# Binding an exposed sheet on the methyltransferase RsmD

A protein surface that mixes hydrocarbon side chains, exposed backbone and charged groups poses a problem of balance. A binder has to cover the nonpolar parts while giving new partners to any polar groups it takes away from water. The site here is such a surface, formed by β-strands and the neighbouring helices and loops of 16S rRNA (guanine(966)-N(2))-methyltransferase RsmD from unclassified Candidatus Omnitrophota.

Target sequence: MLTITGGQLKGRKINAPKEIRPTQNIVREAVFDIIGHDLTGLKFLDLCAGSGAMGIEALSRGAASVIFVEKEPVCVKMIHQNISPLAEQVNGIYAVFKDDIHVAIKQFSRENARFDIVFLDPPYGREMAKKALKTLEAYDILQPNCMVLIEHPKAEILPDTEGRFLRFRQKKYGKSCLSIYKIES

Starting minibinder, 65 residues: EEDLKLPVTPLDENGNPVEIKTQKELEKFLKNANMDYEREQFKQFIALFKLLEKLKEEEKKRKKQ

Structure prediction before any mutation:
């Protein structure tokens, strides 16, 4: 059972599909310690959204908008089930896109959608985090001061730089890491 | 109050046009969308979502004055 840790929905419970590794509460809390606890006015992108806990947390903390991207039907259904009873209690808007993240990122670029914060928690293995970072660098979907946060296994070494991305922070949590990138112009 | 000028004609899950005249109606449409959509429908939702973001931003600026 996942629990919203701050904001307007603090204490509310989120269900996760049995087929999915749940995101740890400590990692979710760490993300908001880094990006701030008040997201008023910010546009949040939750890539590989799973249960939606990260994006729902962002809505709880005042994000102006959250887009969830998730390709697994069971996860898409769970995101809707988790957020539907809560939607009237937040001021932000949201959408759920059932798609592969690489396709979705490309489509957002074509439509000039831009984000202030991007969170990415891809399936572990096959260098999925590194591939996603390359896609985010290749397609223009980021506001000038955007932060990109990636949860990945310790065993998958992410670079200090990828094109315009510069990793300015990394935190370790057991066998996983949270790497945080910003764009240098 | 004037009706919203939409960048696309919104469609429901059955492909029928949906009449959206106000910001509240647009927000409700986007929040309640249960979408297993084709790529063209993603374009529609991105366009409508960006409009709602703009309207919400403008609303907040007016209330600060």
């Amino acid at each position: 059972m996942l629990t919203i840790t701050g904001g307007q929905l603090k204490g509310r419970k989120i269900n996760a599909p049995k087929e999915i590794r749940p995101t740890q509460n400590i990692v979710r809390e760490a993300v908001f310690d880094i990006i701030g606890h008040d997201l008023t006015g910010l546009k949040f992108l939750d890539l590989c959204a799973g249960s939606g806990a990260m994006g729902i947390e962002a809505l709880s903390r005042g994000a102006a908008s959250v887009i969830f991207v998730e390709k697994e039907p069971v996860c898409v259904k769970m995101i809707h089930q988790n957020i539907s009873p809560l939607a009237e209690q937040v001021n932000g808007i949201y959408a759920v896109f059932k798609d592969d993240i690489h396709v979705a990122i490309k489509q957002f670029s074509r439509e000039n959608a831009r984000f202030d914060i991007v969170f990415l928690d891809p399936p572990y293995g096959r260098e999925m985090a590194k591939k996603a970072l390359k896609t985010l660098e290749a397609y223009d979907i980021l506001q000038p001061n955007c932060m990109v946060l990636i949860e990945h296994p310790k065993a998958e070494i992410l670079p200090d730089t990828e094109g315009r991305f510069l990793r300015f922070r990394q935190k370790k949590y057991g066998k996983s890491c949270l790497s945080i990138y910003k764009i240098e112009s | 109050e004037e009706d919203l000028k939409l960048p696309v004609t919104p469609l429901d899950e059955n492909g029928n046009p949906v009449e959206i005249k106000t910001q509240k109606e647009l927000e409700k449409f986007l929040k309640n969308a249960n979408m297993d959509y084709e790529r063209e429908q993603f374009k529609q939702f991105i366009a409508l979502f960006k409009l709602l973001e703009k309207l919400k931003e403008e609303e907040k600026k007016r209330k600060k004055q």

All structures and binding effects described here come from computation, and none has been measured.

The starting binder meets the target mostly through its second helix, with further contacts from its first helix and the loop between them. Each step mutates the reference, meaning the best design so far, and is judged against it.

## Helix 2 and the face of the sheet

Step 1 combines E38D and F49A, and the predicted consequence for complex formation is a gain. Binder F49, in helix 2, lies against target S65, I67, I93, Y94 and A95, whereas alanine only grazes I93. In the binder's loop, E38 has no lasting contact and D38 just reaches target F97.

Losing a large ring would usually leave a gap, but binder F45 moves from target F97 onto most of the vacated patch. Binder F42 also picks up target I67, and L30 and K31 settle on target I93, while I46, L52 and E53 each lose some packing. The binder appears to seat itself differently, although neither mutation can be credited alone. Both are carried forward.

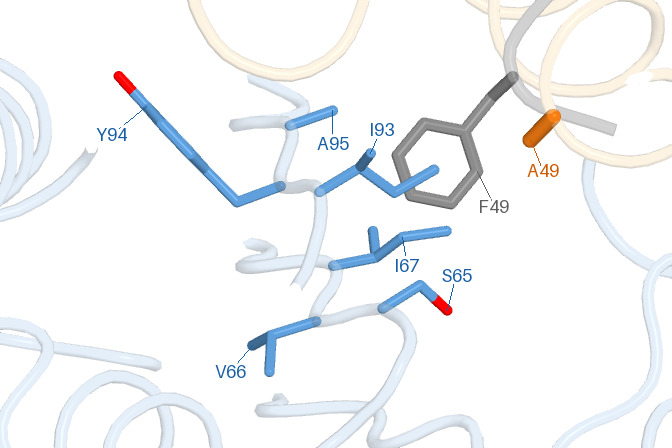
F49A beside target S65, V66, I67, I93, Y94 and A95, with the old side chain in gray, the new one in orange and target residues in blue. Throughout, dashed lines are the polar contacts of just the one model drawn; the discussion ignores those that don't recur across predictions.

Step 2, K54E, is predicted to leave the binder about as potent as the reference. This helix 2 position makes no lasting contact with either charge, which probably explains why the reversal is tolerated. Elsewhere, the backbones of binder A33 and Y37 gain hydrogen bonds to target Y94 and K98 respectively, and binder D36 comes away from K98. The reference keeps K54.

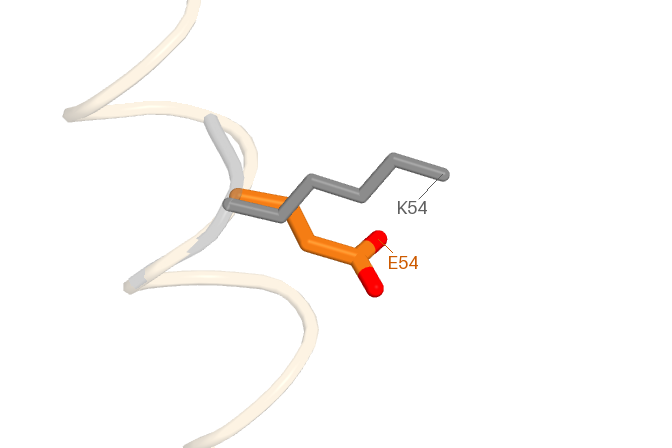
K54E, with no target residue near enough to be shown.

In step 3, the F45M substitution sharply reduces predicted affinity. In the reference, the ring of this helix 2 residue covers target I67, I93, Y94 and A95. With methionine, the binder cannot be placed reliably on the target. Methionine is also hydrophobic, so the patch seems to need something more, perhaps the broad, rigid face of a ring. F45 stays.

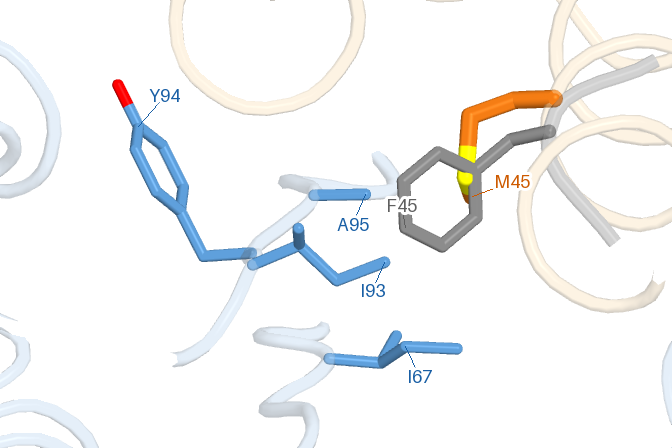
F45M with target I67, I93, Y94 and A95.

Step 4 makes I46V, with no appreciable difference in predicted complex formation. Binder I46 rests on target E111 and A113, where a helix gives way to a loop. Valine, one carbon smaller, retains only E111, and the backbone bond between binder Y37 and target K98 appears again. The position seems to tolerate a little trimming, but the mutation is not kept.

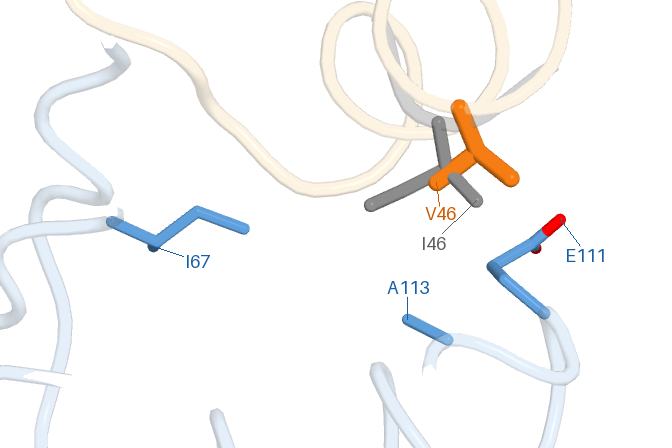
I46V with target I67, E111 and A113.

Step 5, M35G with F45L, is expected to make the binder far less potent than the reference. Binder M35, in the loop, only brushes target H80 and V96, while F45 covers the patch around target I67 and I93. The variant has no dependable bound model. Leucine may be a poor substitute for the ring, and glycine may loosen the loop, but the two effects cannot be separated. Neither mutation is retained.

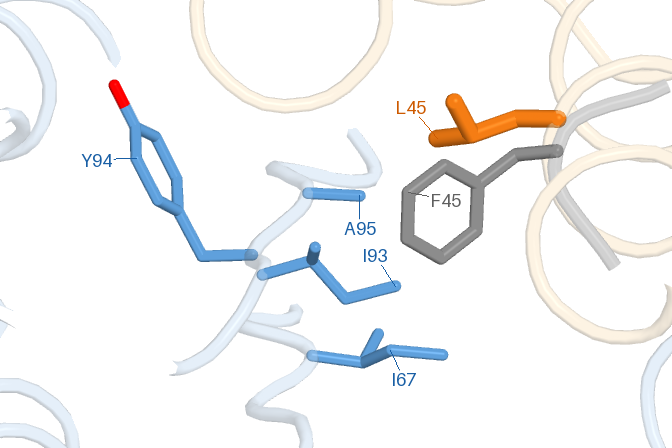
F45L with target I67, I93, Y94 and A95.

## Helix 1 and the connecting loop

In step 6, the A33F substitution is neutral for predicted affinity. Alanine at this loop position makes only glancing contact with target Y94, and phenylalanine does no more. Added hydrophobic area generally pays when it is buried, and this ring apparently finds nowhere to settle. The reference is unchanged.

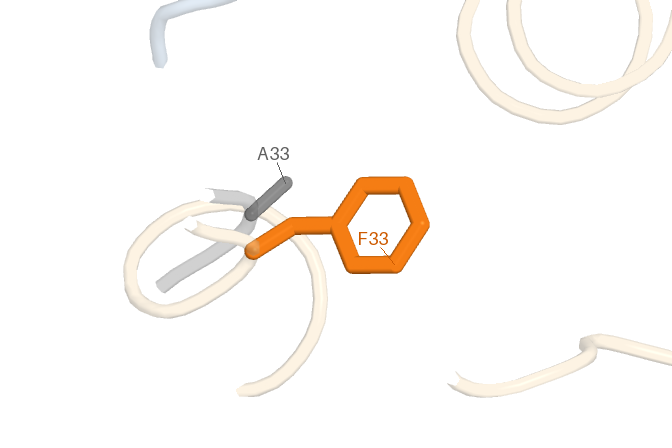
A33F, with no target residue close enough to draw.

Step 7 pairs L30I with K31F, and the computed result is a large loss in complex formation. Both helix 1 residues lie against target I93 in the reference, and K31 also donates a hydrogen bond to the backbone of target V90. The variant's placement is too uncertain to assign contacts. A phenylalanine side chain cannot supply that bond, and β-branched isoleucine may fit the helix less well than leucine. Either could be responsible, and both are dropped.

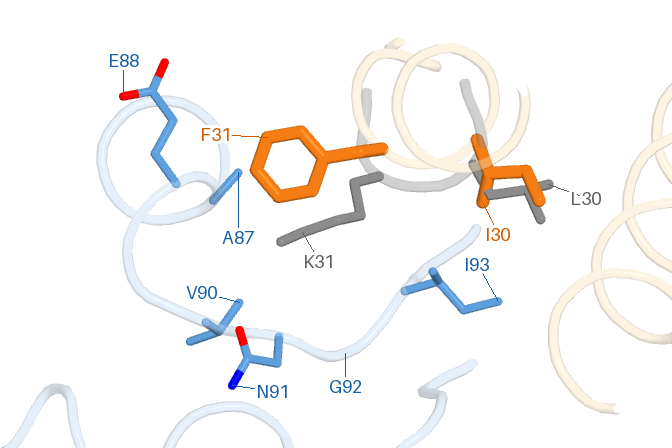
L30I and K31F with target A87, E88, V90, N91, G92 and I93.

Step 8, D36T, is predicted to make the binder far more potent than the reference. Aspartate at this loop position hydrogen-bonds to target H80 and leans on K98. Threonine preserves both contacts and adds packing against target V76. It offers a hydroxyl and a methyl group together, which plausibly suits a spot bordered by histidine and valine, and it is easier to remove from water than a carboxylate.

Nearby, binder L30 pairs backbone to backbone with target Y94, and binder Y37 does so with target K98 while also meeting F97. Binder I46 loses target A113. The bond from Y37 to K98 brings no clear benefit in steps 2 and 4, so it is unlikely to explain the gain alone. D36T joins the reference.

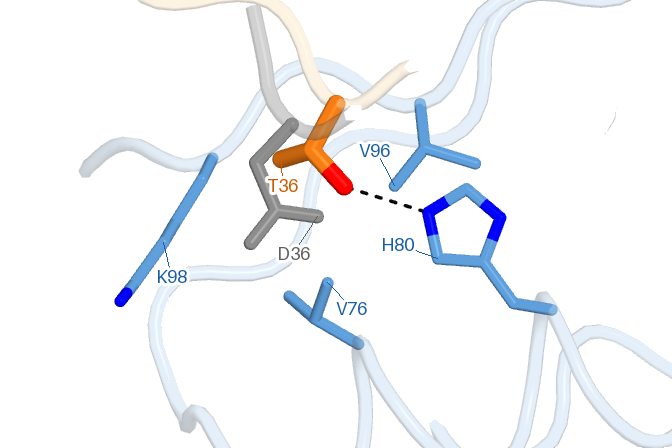
D36T with target V76, H80, V96 and K98.

In step 9, the K31L substitution greatly reduces modelled affinity. Binder K31 lies along target I93 and Y94, bonds to the backbone of V90, and uses its own backbone to bond to Y94. Leucine keeps only the I93 contact, and binder L30 loses its backbone pairing with Y94 as well. Leucine can mimic the hydrocarbon stem of lysine but lacks its amino group, which may be what fastens helix 1 to the target's loop. That reading also fits step 7. K31 stays.

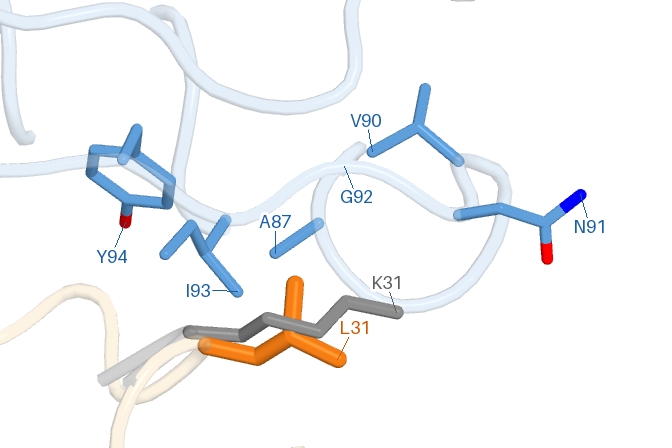
K31L with target A87, V90, N91, G92, I93 and Y94.

Step 10 introduces Y37I, and the predicted effect on complex formation is a loss. Binder Y37 sits against target A95 and F97 while its backbone pairs with V96 and K98, much like a short extra strand. Isoleucine keeps the packing and the V96 bond but loses the K98 bond. The pairing of binder L30 with target Y94 also goes, and contacts shift around binder F42 and I46. A β-branched side chain may disturb the loop's alignment with the target strand. Y37 is retained.

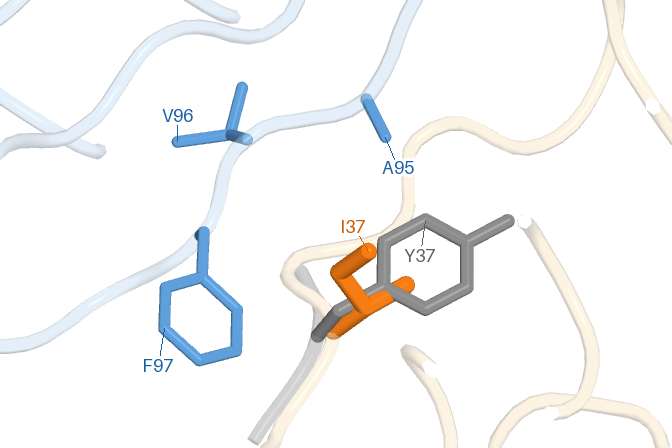
Y37I with target A95, V96 and F97.

## Along the length of helix 2

Step 11, F42M, is expected to make the binder more potent than the reference. Both side chains contact target I67, F97 and F108, so the partners alone do not explain the gain. The differences lie nearby: binder I46 gains target F108 and A113, and binder Y37 trades packing on F97 for V96. Flexible methionine may fit among the target's rings in a way that lets its neighbours settle. F42M enters the reference.

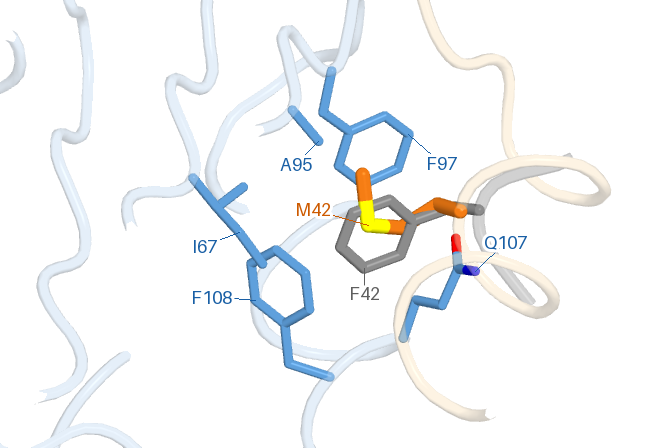
F42M with target I67, A95, F97, Q107 and F108.

In step 12, the E53W substitution leaves computed affinity about level. Glutamate forms a salt bridge with target K43. Tryptophan gives that up and spreads over target K43, A64, S65 and I93, while binder K31 gains a bond to the backbone of target N91. The new packing may simply offset the lost charge pair. The reference keeps E53.

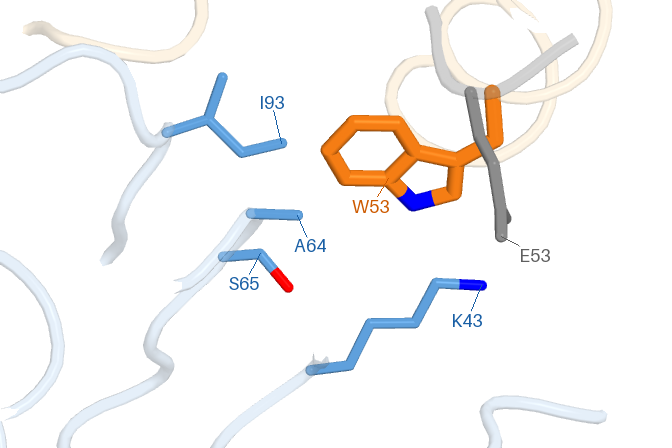
E53W with target K43, A64, S65 and I93.

Step 13 makes A49L, with essentially no consequence for predicted complex formation. Leucine turns alanine's marginal contact with target I93 into proper packing. Meanwhile, binder L30 and K31 lose their backbone bonds to target Y94, and K31 switches from the backbone of target V90 to that of N91. The Y94 bonds also vanish in step 9, so the milder outcome here may reflect lysine still holding the target's loop. A49 stays.

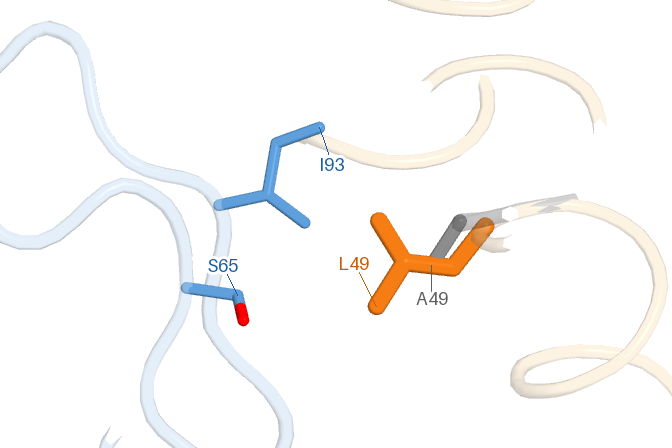
A49L with target S65 and I93.

Step 14, K50N, yields a binder modelled to be about as potent as the reference. Lysine hydrogen-bonds to the backbones of target E111 and N112 and rests against N112, whereas the shorter asparagine scarcely reaches either. These bonds seem to be worth little, perhaps because water replaces them readily. The mutation is not carried forward.

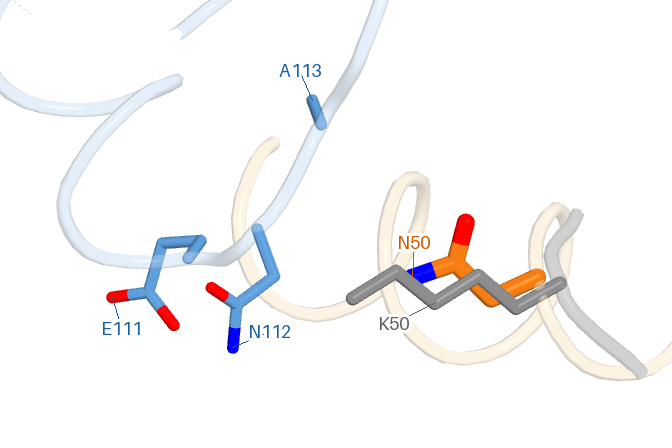
K50N with target E111, N112 and A113.

In step 15, the F45N substitution severely lowers predicted affinity. A small polar amide replaces the ring that covers target I67, I93, Y94 and A95, and no trustworthy bound arrangement emerges. Asparagine probably has neither the size nor the nonpolar surface for this patch. The reference keeps F45.

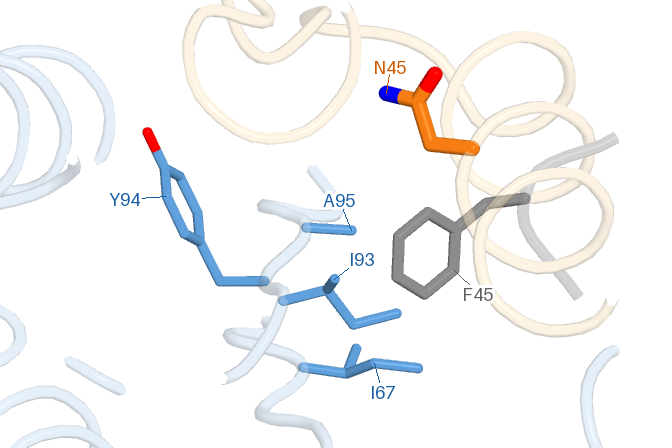
F45N with target I67, I93, Y94 and A95.

Step 16 combines R39I and F45K, and the expected consequence is a large loss in complex formation. Binder R39 forms a salt bridge with target D99, lies against F97, D99 and V103, and bonds through its backbone to Q107. Isoleucine cannot make the salt bridge, and lysine at position 45 brings a charge to the nonpolar patch around target I67 and I93. The variant cannot be positioned with confidence. Given the other F45 variants, losing the ring could be enough, so the cost of R39I remains unknown. Both mutations are discarded.

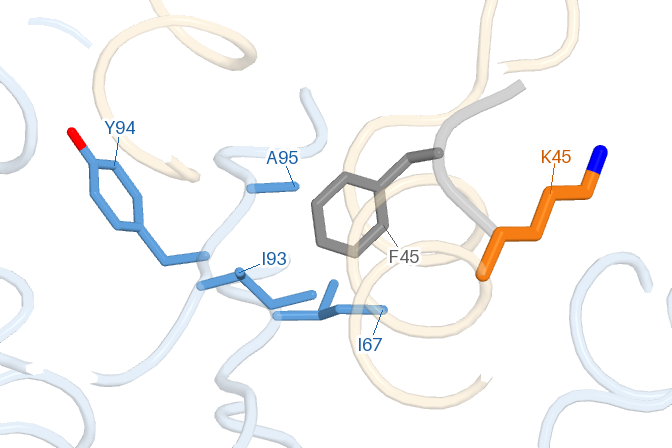
F45K, with the variant laid onto the earlier design's pose, beside target I67, I93, Y94 and A95.

Step 17, E53D, is predicted to leave potency about equal to that of the reference. Aspartate is one methylene shorter than glutamate but still forms the salt bridge with target K43, presumably because the lysine is flexible enough to follow it. The reference is unchanged.

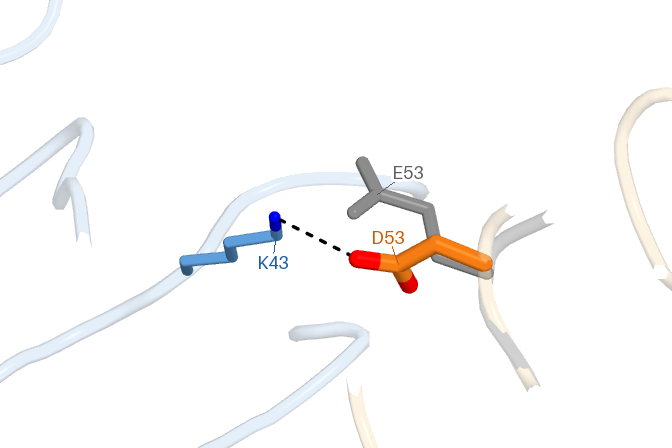
E53D with target K43.

## The interface as a whole

The best design is the reference from step 11, which carries D36T, E38D, F42M and F49A. It is predicted to bind far better than the starting design, and its interface is modelled with confidence.

Final sequence: EEDLKLPVTPLDENGNPVEIKTQKELEKFLKNANMTYDREQMKQFIALAKLLEKLKEEEKKRKKQ

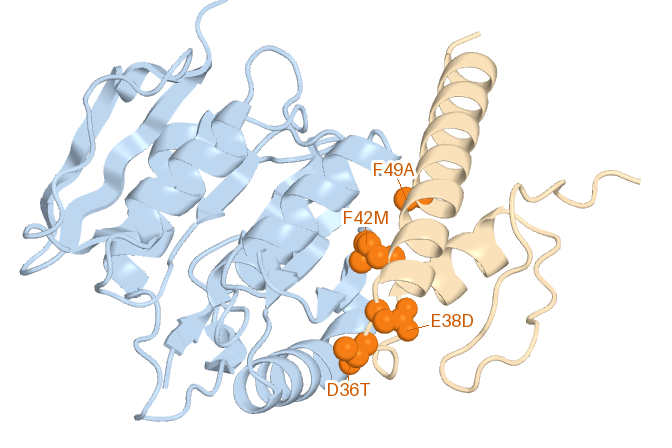
The whole final complex, with the target in pale blue, the binder in pale orange and the side chains that differ from the start as orange spheres.

The predictions favor a binder that lays a hydrophobic helix face across the target's sheet and pairs its backbone with the strand running through target Y94 to K98. At binder position 45 they favor phenylalanine over target I67, I93, Y94 and A95. Methionine and asparagine fare far worse there, as do the double mutants containing leucine or lysine. At position 42 the preference is reversed, with methionine ahead of phenylalanine beside target F97 and F108, so the shape of a hydrophobic side chain appears to matter at each site.

Along the strand, the predictions favor lysine at binder position 31 to reach the target's loop backbone, threonine at 36 to meet both target H80 and V76, and tyrosine over isoleucine at 37. Binder R39 complements target D99, though its contribution is not isolated. Positions 33, 46, 49, 50, 53 and 54 accept the single mutations tried, and extra bulk at 33, 49 or 53 brings no clear predicted benefit. The changes to avoid, by these predictions, are removing the ring at 45, making 31 purely hydrophobic and disturbing the loop's backbone pairing around 37.